Mutating a helical minibinder against a Bacteriovorax regulatory domain

The surface covered by this binder ran from a short loop and the start of one target helix, across an exposed loop bearing aromatic side chains, and along a largely polar helix. The target was the C-terminal domain of a transcriptional regulatory protein from Bacteriovorax sp. BSW11_IV, and the 75-residue minibinder lay against it with its first and third helices.

Target sequence: MNKINEAKARNNSTDEIYLVHEDMKLNKKLQTLAINGSDVSISQTEFKFLCYLIHHKDKLIPRDEIVTNVWGENFYITKNNFNTHVSNLRRKIVESIYTIYAIKGAGIKFSKKEI

Starting binder: MPLSEEERREINRRSDDALSDFLYQINDAIGKGAKPGDPEAKRRLQIAMDAVVALGEYKEDDLKEQIEDSWKEFQ

A model of the two together, with the target as the first chain:
């Protein structure tokens, strides 16, 4: 019984540790990011933010929805500080084929860069 | 002896986390109704600023501007 659980945990741990999205590899246990095989420094907050964006790729996500999922229900955040988080995360993923579009009055979209 | 890549990544993570906490402390103070200059808010923000400044990427004056701009937006 313990050996079966350990084998399942070992196999699931390998697949469940990483979230791979094209040129991005996220280690969910260590909350680290690599882009094209190069490590990129990221905060725990930015990691949560990026994970949420990846799961909602190409969708326009309202600011309030992001705030709830990253900081929690009823958390107050100024537009200035929210934009600072967006700007910092966008800069950290600059080497990716993906970027973060901020659409004033509407929200955030994580999509491939337009040429 | 130069820092290993792992040590560099850890320092960078600490710096990123410190900045994130600093921004959190600003928004938490405002969200709880603290006025500019509230002693407890000022104390917490100073601790958070010191942690960010200690890691060398940001200057205290820039962080103070962030605090001021945040309260201005809230008003």
């Amino acid at each position: 019984m313990n050996k079966i659980n350990e084998a399942k945990a070992r196999n699931n741990s390998t697949d469940e540790i990483y979230l791979v999205h094209e040129d991005m590899k996220l280690n969910k246990k260590l909350q680290t990011l690599a882009i094209n095989g190069s490590d990129v420094s990221i905060s725990q907050t930015e990691f949560k933010f990026l994970c949420y964006l990846i799961h909602h790729k190409d969708k326009l996500i309202p600011r309030d929805e992001i705030v709830t999922n990253v900081w929690g229900e009823n958390f107050y955040i100024t537009k200035n500080n929210f934009n600072t988080h967006v700007s910092n995360l966008r800069r950290k993923i600059v080497e990716s084929i993906y970027t973060i579009y901020a659409i004033k009055g509407a929200g955030i979209k994580f999509s491939k860069k337009e040429i | 002896m130069p820092l290993s890549e792992e040590e560099r990544r850890e320092i960078n993570r600490r710096s990123d986390d410190a900045l994130s906490d600093f921004l959190y402390q600003i928004n938490d103070a405002i969200g709880k109704g603290a006025k500019p200059g509230d002693p407890e808010a000022k104390r917490r923000l100073q601790i958070a600023m010191d942690a960010v400044v200690a890691l060398g990427e940001y200057k205290e004056d820039d962080l103070k501007e962030q605090i001021e701009d945040s309260w201005k937006e809230f008003q």

All structures and binding outcomes here were computed predictions, and none was measured. Each trial mutated the best binder so far, called the parent, and was judged against it.

The first trial combined Q66Y and E73Q in the binder's third helix. Gln66 hydrogen-bonded to target Asn81 and Thr84, while Glu73 rested against target Thr78 and Lys79 and bonded to the backbone of Lys79 and Asn80. The pair seemed to hurt predicted binding and was dropped. The variant could not be placed reliably on the target. Tyrosine may have been too bulky, or neutral glutamine a poorer partner for the backbone, but the effects could not be separated.

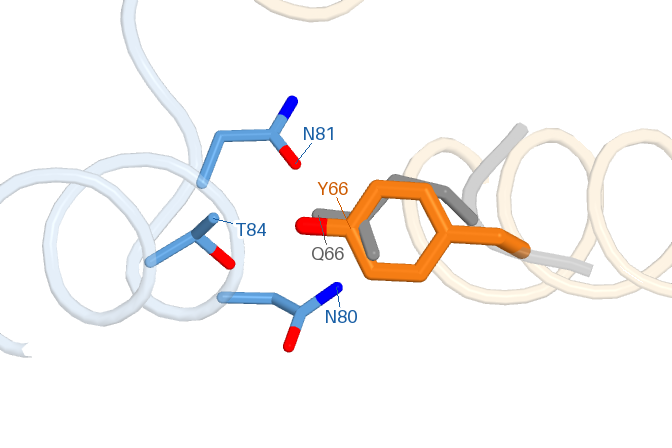
Q66Y laid onto the parent's pose near target Asn80, Asn81 and Thr84, with the old side chain gray, the new one orange and target residues blue. Only one of the repeated predictions is pictured each time, with dashes for its possible hydrogen bonds; only those that persist from model to model count as bonds in the text.

Next came F74I, near the end of the third helix, where Phe74 lay against target Tyr76. The binder with F74I was predicted to outbind the parent and took its place. Ile74 leaned on the same tyrosine, so an aromatic pairing was apparently unnecessary. The contacts did not explain the gain.

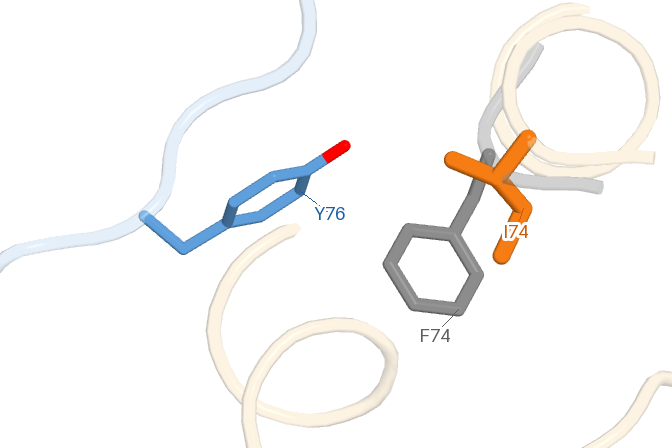
F74I beside target Tyr76.

The third trial paired G31F with Q66L. Gly31, in the first helix, only grazed target Tyr76, and Gln66 held its bonds to target Asn81 and Thr84. Set against the parent, this variant was a much weaker binder in the model and was discarded. No trustworthy complex emerged. Leucine cannot make glutamine's side-chain hydrogen bonds, and a ring in place of glycine could have crowded Tyr76; either might have been responsible.

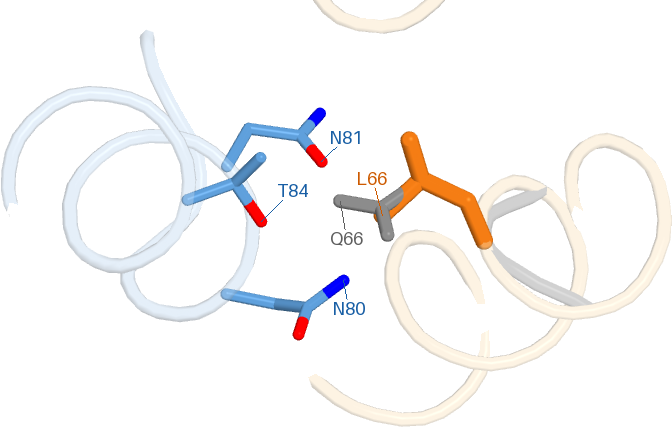
Q66L laid onto the parent's pose near target Asn80, Asn81 and Thr84.

Y58R changed a binder loop residue that just brushed target Arg91. Against the parent, predicted binding was far weaker, and the mutation was not kept. The variant's position on the target was uncertain. Arginine facing Arg91 may have been repelled, or the binder may have needed the tyrosine to support its own fold.

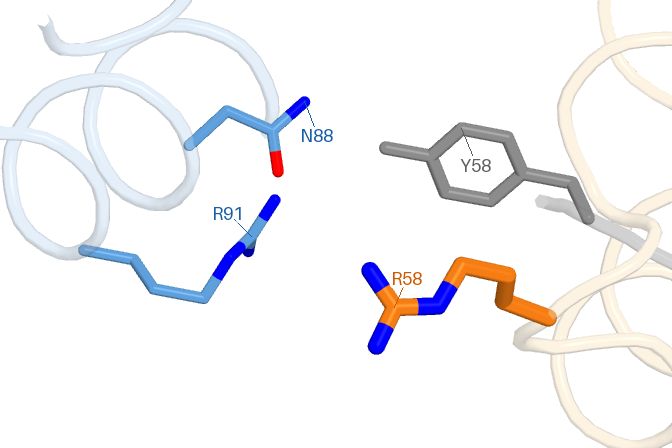
Y58R laid onto the parent's pose near target Asn88 and Arg91.

The fifth trial brought N12Q in the first helix and D69N in the third. In this parent, Asn12 made only light contact with target Ser41, as did Asp69 with target Asn80. Together the mutations seemed to help predicted binding, and both were carried forward. Gln12 now settled against Ser41, while Asn69 remained peripheral. Glutamine's extra reach was a plausible cause, although removing the charge at 69 could also have contributed.

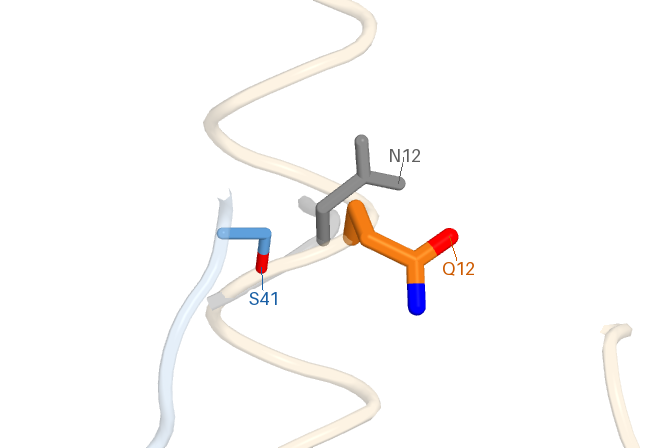
N12Q beside target Ser41.

E73D shortened the binder side chain that met target Thr78 and Lys79 and bonded to the backbone of Lys79 and Asn80. The binder with E73D underperformed the parent in the prediction, so Glu73 stayed. Aspartate kept the same partners, which left the loss without an obvious explanation. Perhaps it reached them with poorer geometry, or suited the binder's helix less well.

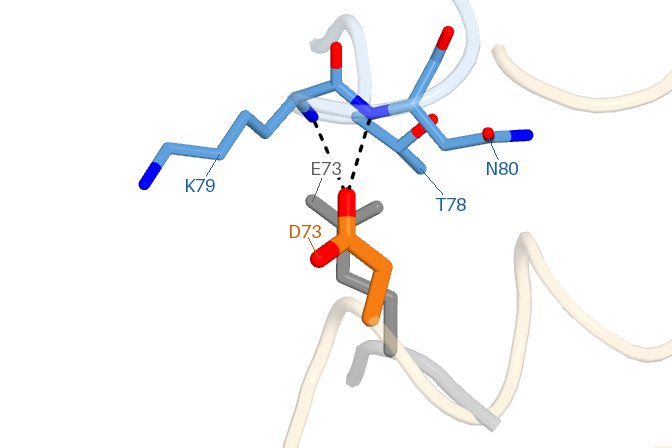
E73D with target Thr78, Lys79 and Asn80.

Q12E put a charge on the binder residue resting against target Ser41. Compared with the parent, the variant was computed to be a weaker binder and was set aside. Glu12 made only glancing contact with the serine. Since glutamate and glutamine are nearly the same size, length alone was evidently not enough; the carboxylate may have preferred solvent or been repelled by nearby target Asp39.

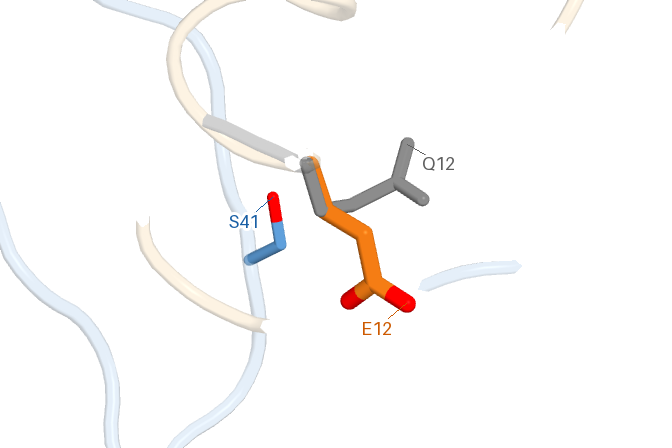
Q12E beside target Ser41.

The eighth trial joined I26A and D28E in the first helix. Ile26 skimmed target Asn81, and Asp28 had no persistent partner on the target. Predicted binding was much weaker than the parent's, and neither mutation was retained. No dependable binding mode was found. With so little direct contact at stake, the damage may have been internal, perhaps a cavity left by trimming isoleucine, though D28E could not be excluded.

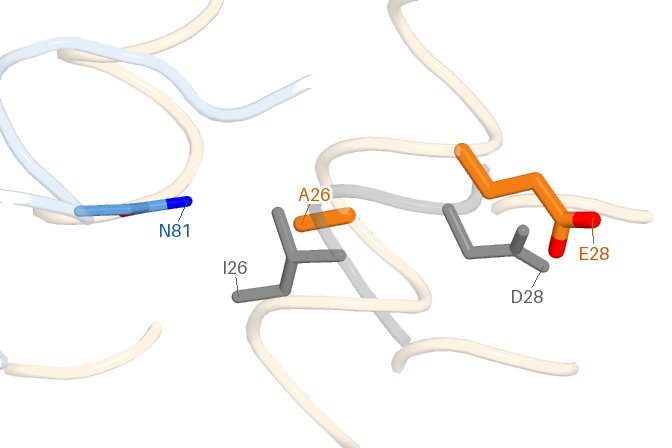
I26A and D28E, with target Asn81.

N27D altered the first-helix residue that faced the target's aromatic loop. Asn27 sat against target Phe75, Ile77 and Asn81, and hydrogen-bonded to Asn81 and the backbone of Thr78. The mutation seemed to help predicted binding greatly, and the variant became the parent. Asp27 preserved those interactions while also touching Thr78 and bonding to its side chain. New hydrogen bonds linked the backbone of binder Leu23 to target Asn81, and binder Ser70 to target Asn80. A carboxylate is a stronger acceptor than an amide, and it probably suited this cluster of donors at the start of a target helix, seating the neighboring residues better as well.

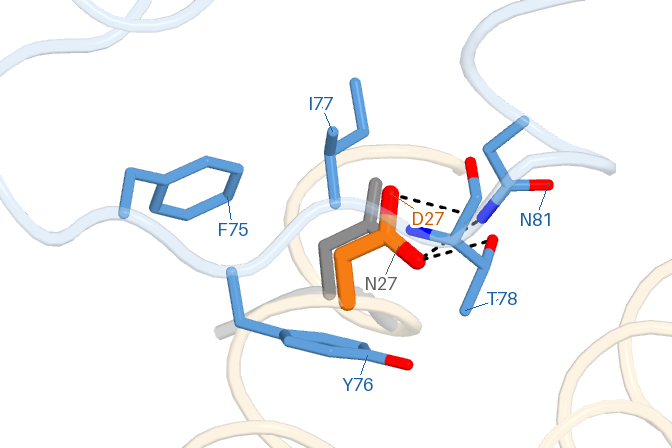
N27D among target Phe75, Tyr76, Ile77, Thr78 and Asn81.

I74T revisited binder position 74, whose isoleucine by now only brushed target Tyr76. The binder with I74T roughly matched the parent in predicted binding, and Ile74 was kept. Threonine made a similarly faint contact. This edge position seemed to accept either a polar or a nonpolar branched side chain.

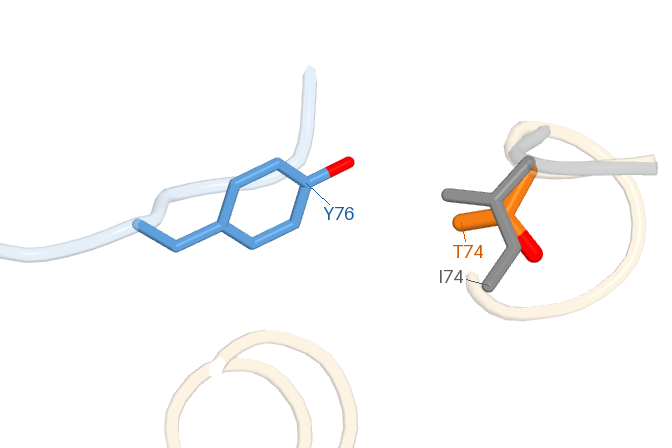
I74T beside target Tyr76.

L23Q changed a residue in the middle of the first helix. Leu23 nestled against target Asn81, Thr84 and His85, with its backbone bonded to Asn81. The variant was modelled as a far weaker binder than the parent and was dropped. Gln23 gained a hydrogen bond to His85 but left Thr84. Elsewhere, binder Asp27 stopped resting against target Thr78, and the bonds from binder Gln66 to target Thr84 and from binder Ser70 to target Asn80 disappeared. The new bond apparently could not replace the fit of a compact hydrophobic side chain.

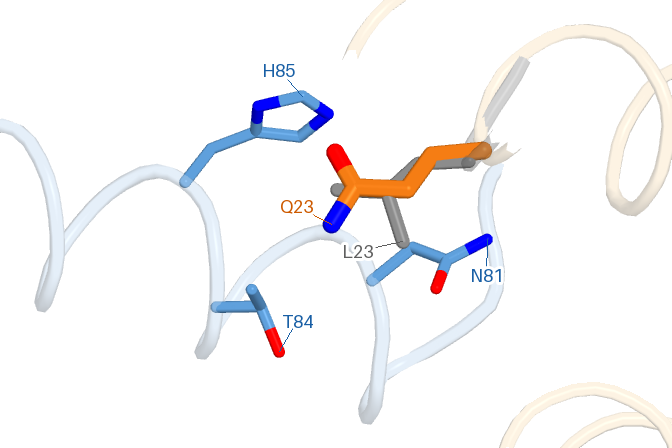
L23Q with target Asn81, Thr84 and His85.

The twelfth trial combined D27N with S70N. Binder Asp27 lay against the target's aromatic loop and bonded to Thr78 and Asn81, and Ser70, in the third helix, bonded to target Asn80 and Asn81. Relative to the parent, the prediction was much weaker, and the pair was discarded. Asn27 kept the hydrogen bonds but fitted less closely against Thr78, while Asn70 added contact with Thr78 and Asn80 and a bond to Thr78. The ninth trial suggested that losing the carboxylate could account for the decline, leaving the effect of S70N unknown. A richer hydrogen-bond network had not meant better predicted binding.

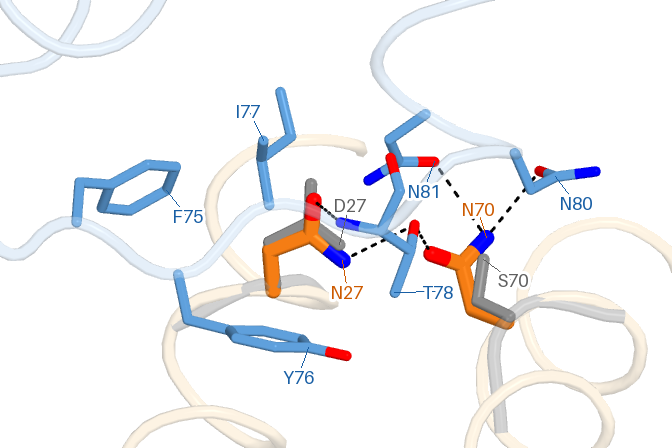
D27N and S70N with the target's Phe75 to Thr78 loop, Asn80 and Asn81.

R13H and D27L were then tried together in the first helix. Arg13 bonded through its backbone to target Ser41, and Asp27 engaged target Thr78 and Asn81. The combination seemed to hurt predicted binding badly and was not adopted. The model could not settle on a complex. Leucine would have left the donors around position 27 without a partner, a likely cost, although histidine's share was not isolated.

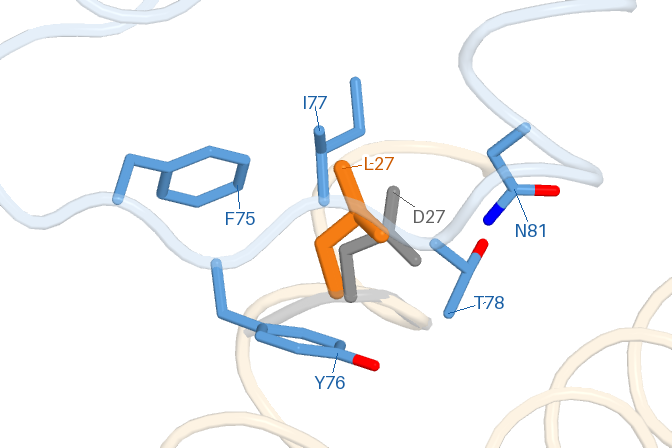
D27L laid onto the parent's pose near the target's Phe75 to Thr78 loop and Asn81.

The fourteenth trial paired G31W with E73K. Binder Gly31 lay at the fringe of target Tyr76, and Glu73 bonded to the backbone of target Lys79 and Asn80. This binder was predicted to fall far short of the parent, which was retained. Its placement was unreliable. Lysine would have removed an acceptor and brought positive charge beside Lys79, while tryptophan may have found no room at 31. Either could have sufficed.

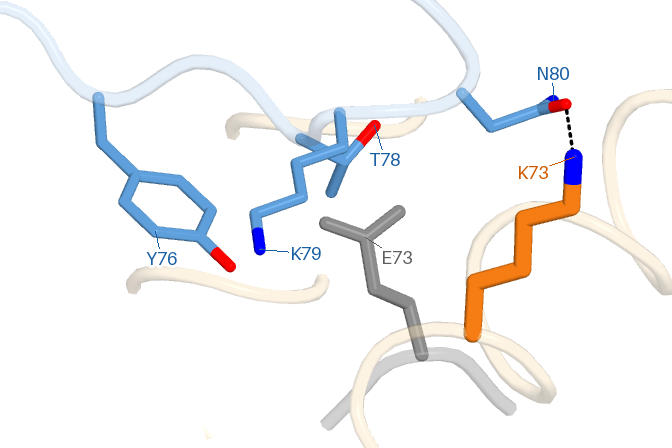
E73K near target Tyr76, Thr78, Lys79 and Asn80.

L23F enlarged the binder side chain lying against target Asn81, Thr84 and His85. Set against the parent, the variant was expected to bind much more weakly, so Leu23 stayed. Phe23 still met Thr84 and His85 but lost Asn81, including the backbone bond. Binder Arg13 and Ser70 lost their bonds to target Ser41 and Asn80, respectively, and binder Asp27 eased away from target Thr78. The ring probably propped the surfaces apart. Taken with L23Q, this suggested that the site needed leucine's shape as well as its hydrophobicity.

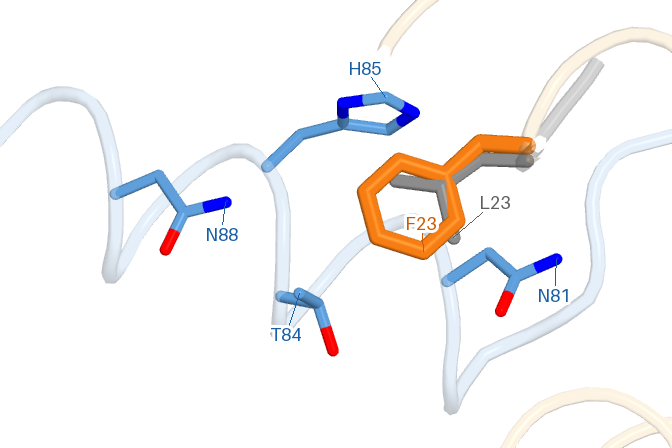
L23F with target Asn81, Thr84, His85 and Asn88.

D27V and S70L replaced the binder's aspartate bonded to target Thr78 and Asn81 and its serine bonded to target Asn80 and Asn81. Against the parent, computed binding was far weaker, and both were dropped. No credible arrangement of the two proteins emerged. Neither new side chain could hydrogen-bond, so polar target groups would probably have been buried unsatisfied, though the loss could not be divided between the mutations.

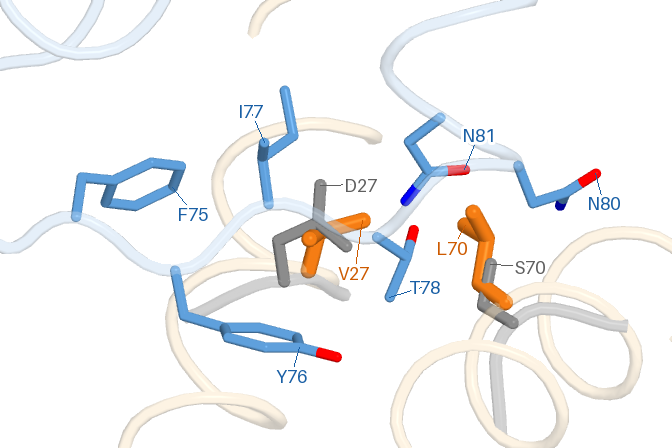
D27V and S70L laid onto the parent's pose near the target's Phe75 to Thr78 loop, Asn80 and Asn81.

D16P changed a first-helix residue that hydrogen-bonded to target Ser41, lay against Ser43 and formed a salt bridge with Lys92, despite sitting near the like charge of Glu46. The mutation seemed to hurt predicted binding severely and was not kept. Pro16 merely grazed Ser43. The salt bridge from binder Arg9 to target Asp39 also vanished, as did the interactions of binder Gln12 and Arg13 with target Ser41. Proline probably distorted the helix as well as removing the carboxylate, loosening this whole end of the interface.

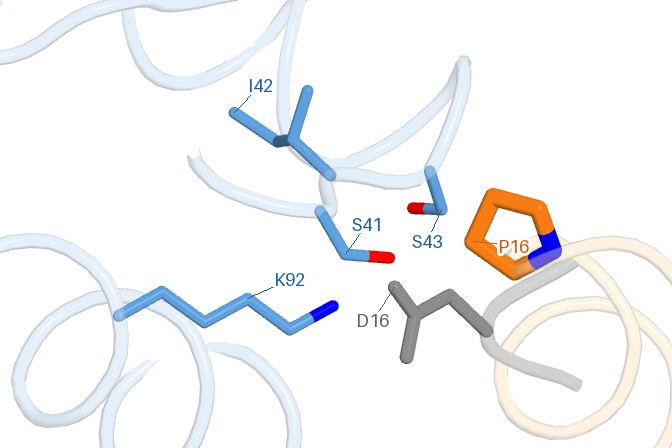
D16P with target Ser41, Ile42, Ser43 and Lys92.

The best design overall was the one from the ninth trial, carrying N12Q, N27D, D69N and F74I. It had a confidently modelled interface and was predicted to bind far better than the starting binder.

Final binder: MPLSEEERREIQRRSDDALSDFLYQIDDAIGKGAKPGDPEAKRRLQIAMDAVVALGEYKEDDLKEQIENSWKEIQ

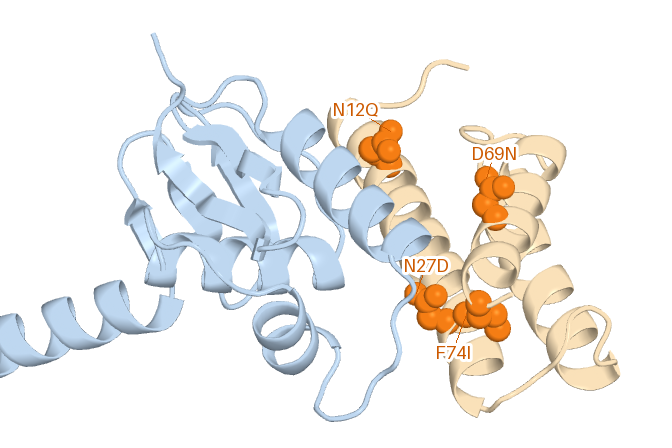
The final complex, with the target pale blue, the binder pale orange and side chains that differ from the start as orange spheres.

For this target, the predictions favored a binder with aspartate at 27, accepting hydrogen bonds from target Thr78 and Asn81, and leucine at 23, fitted against target Asn81, Thr84 and His85. Beside these, the third helix offered polar partners: Gln66 and Ser70 for the target's Asn80, Asn81 and Thr84, and Glu73, preferred over aspartate, for the backbone of Lys79 and Asn80. Positions 66 and 70 were changed only in pairs with others, so their requirements were less certain.

At the other end, the predictions favored an unbroken first helix, with Asp16 reaching target Ser41 and Lys92 and a neutral glutamine at 12. Binder Arg9, Asp17, Ser20, Tyr24 and Ile30 also lined the interface but went untested, while position 74 tolerated isoleucine or threonine. The changes to avoid, by these predictions, were a polar or aromatic replacement for Leu23, loss of the carboxylate at 27, glutamate at 12, proline at 16 and arginine at 58. On the weaker evidence of paired mutations, they also argued against large rings at 31, lysine at 73, trimming Ile26, and hydrophobic side chains at 66 or 70.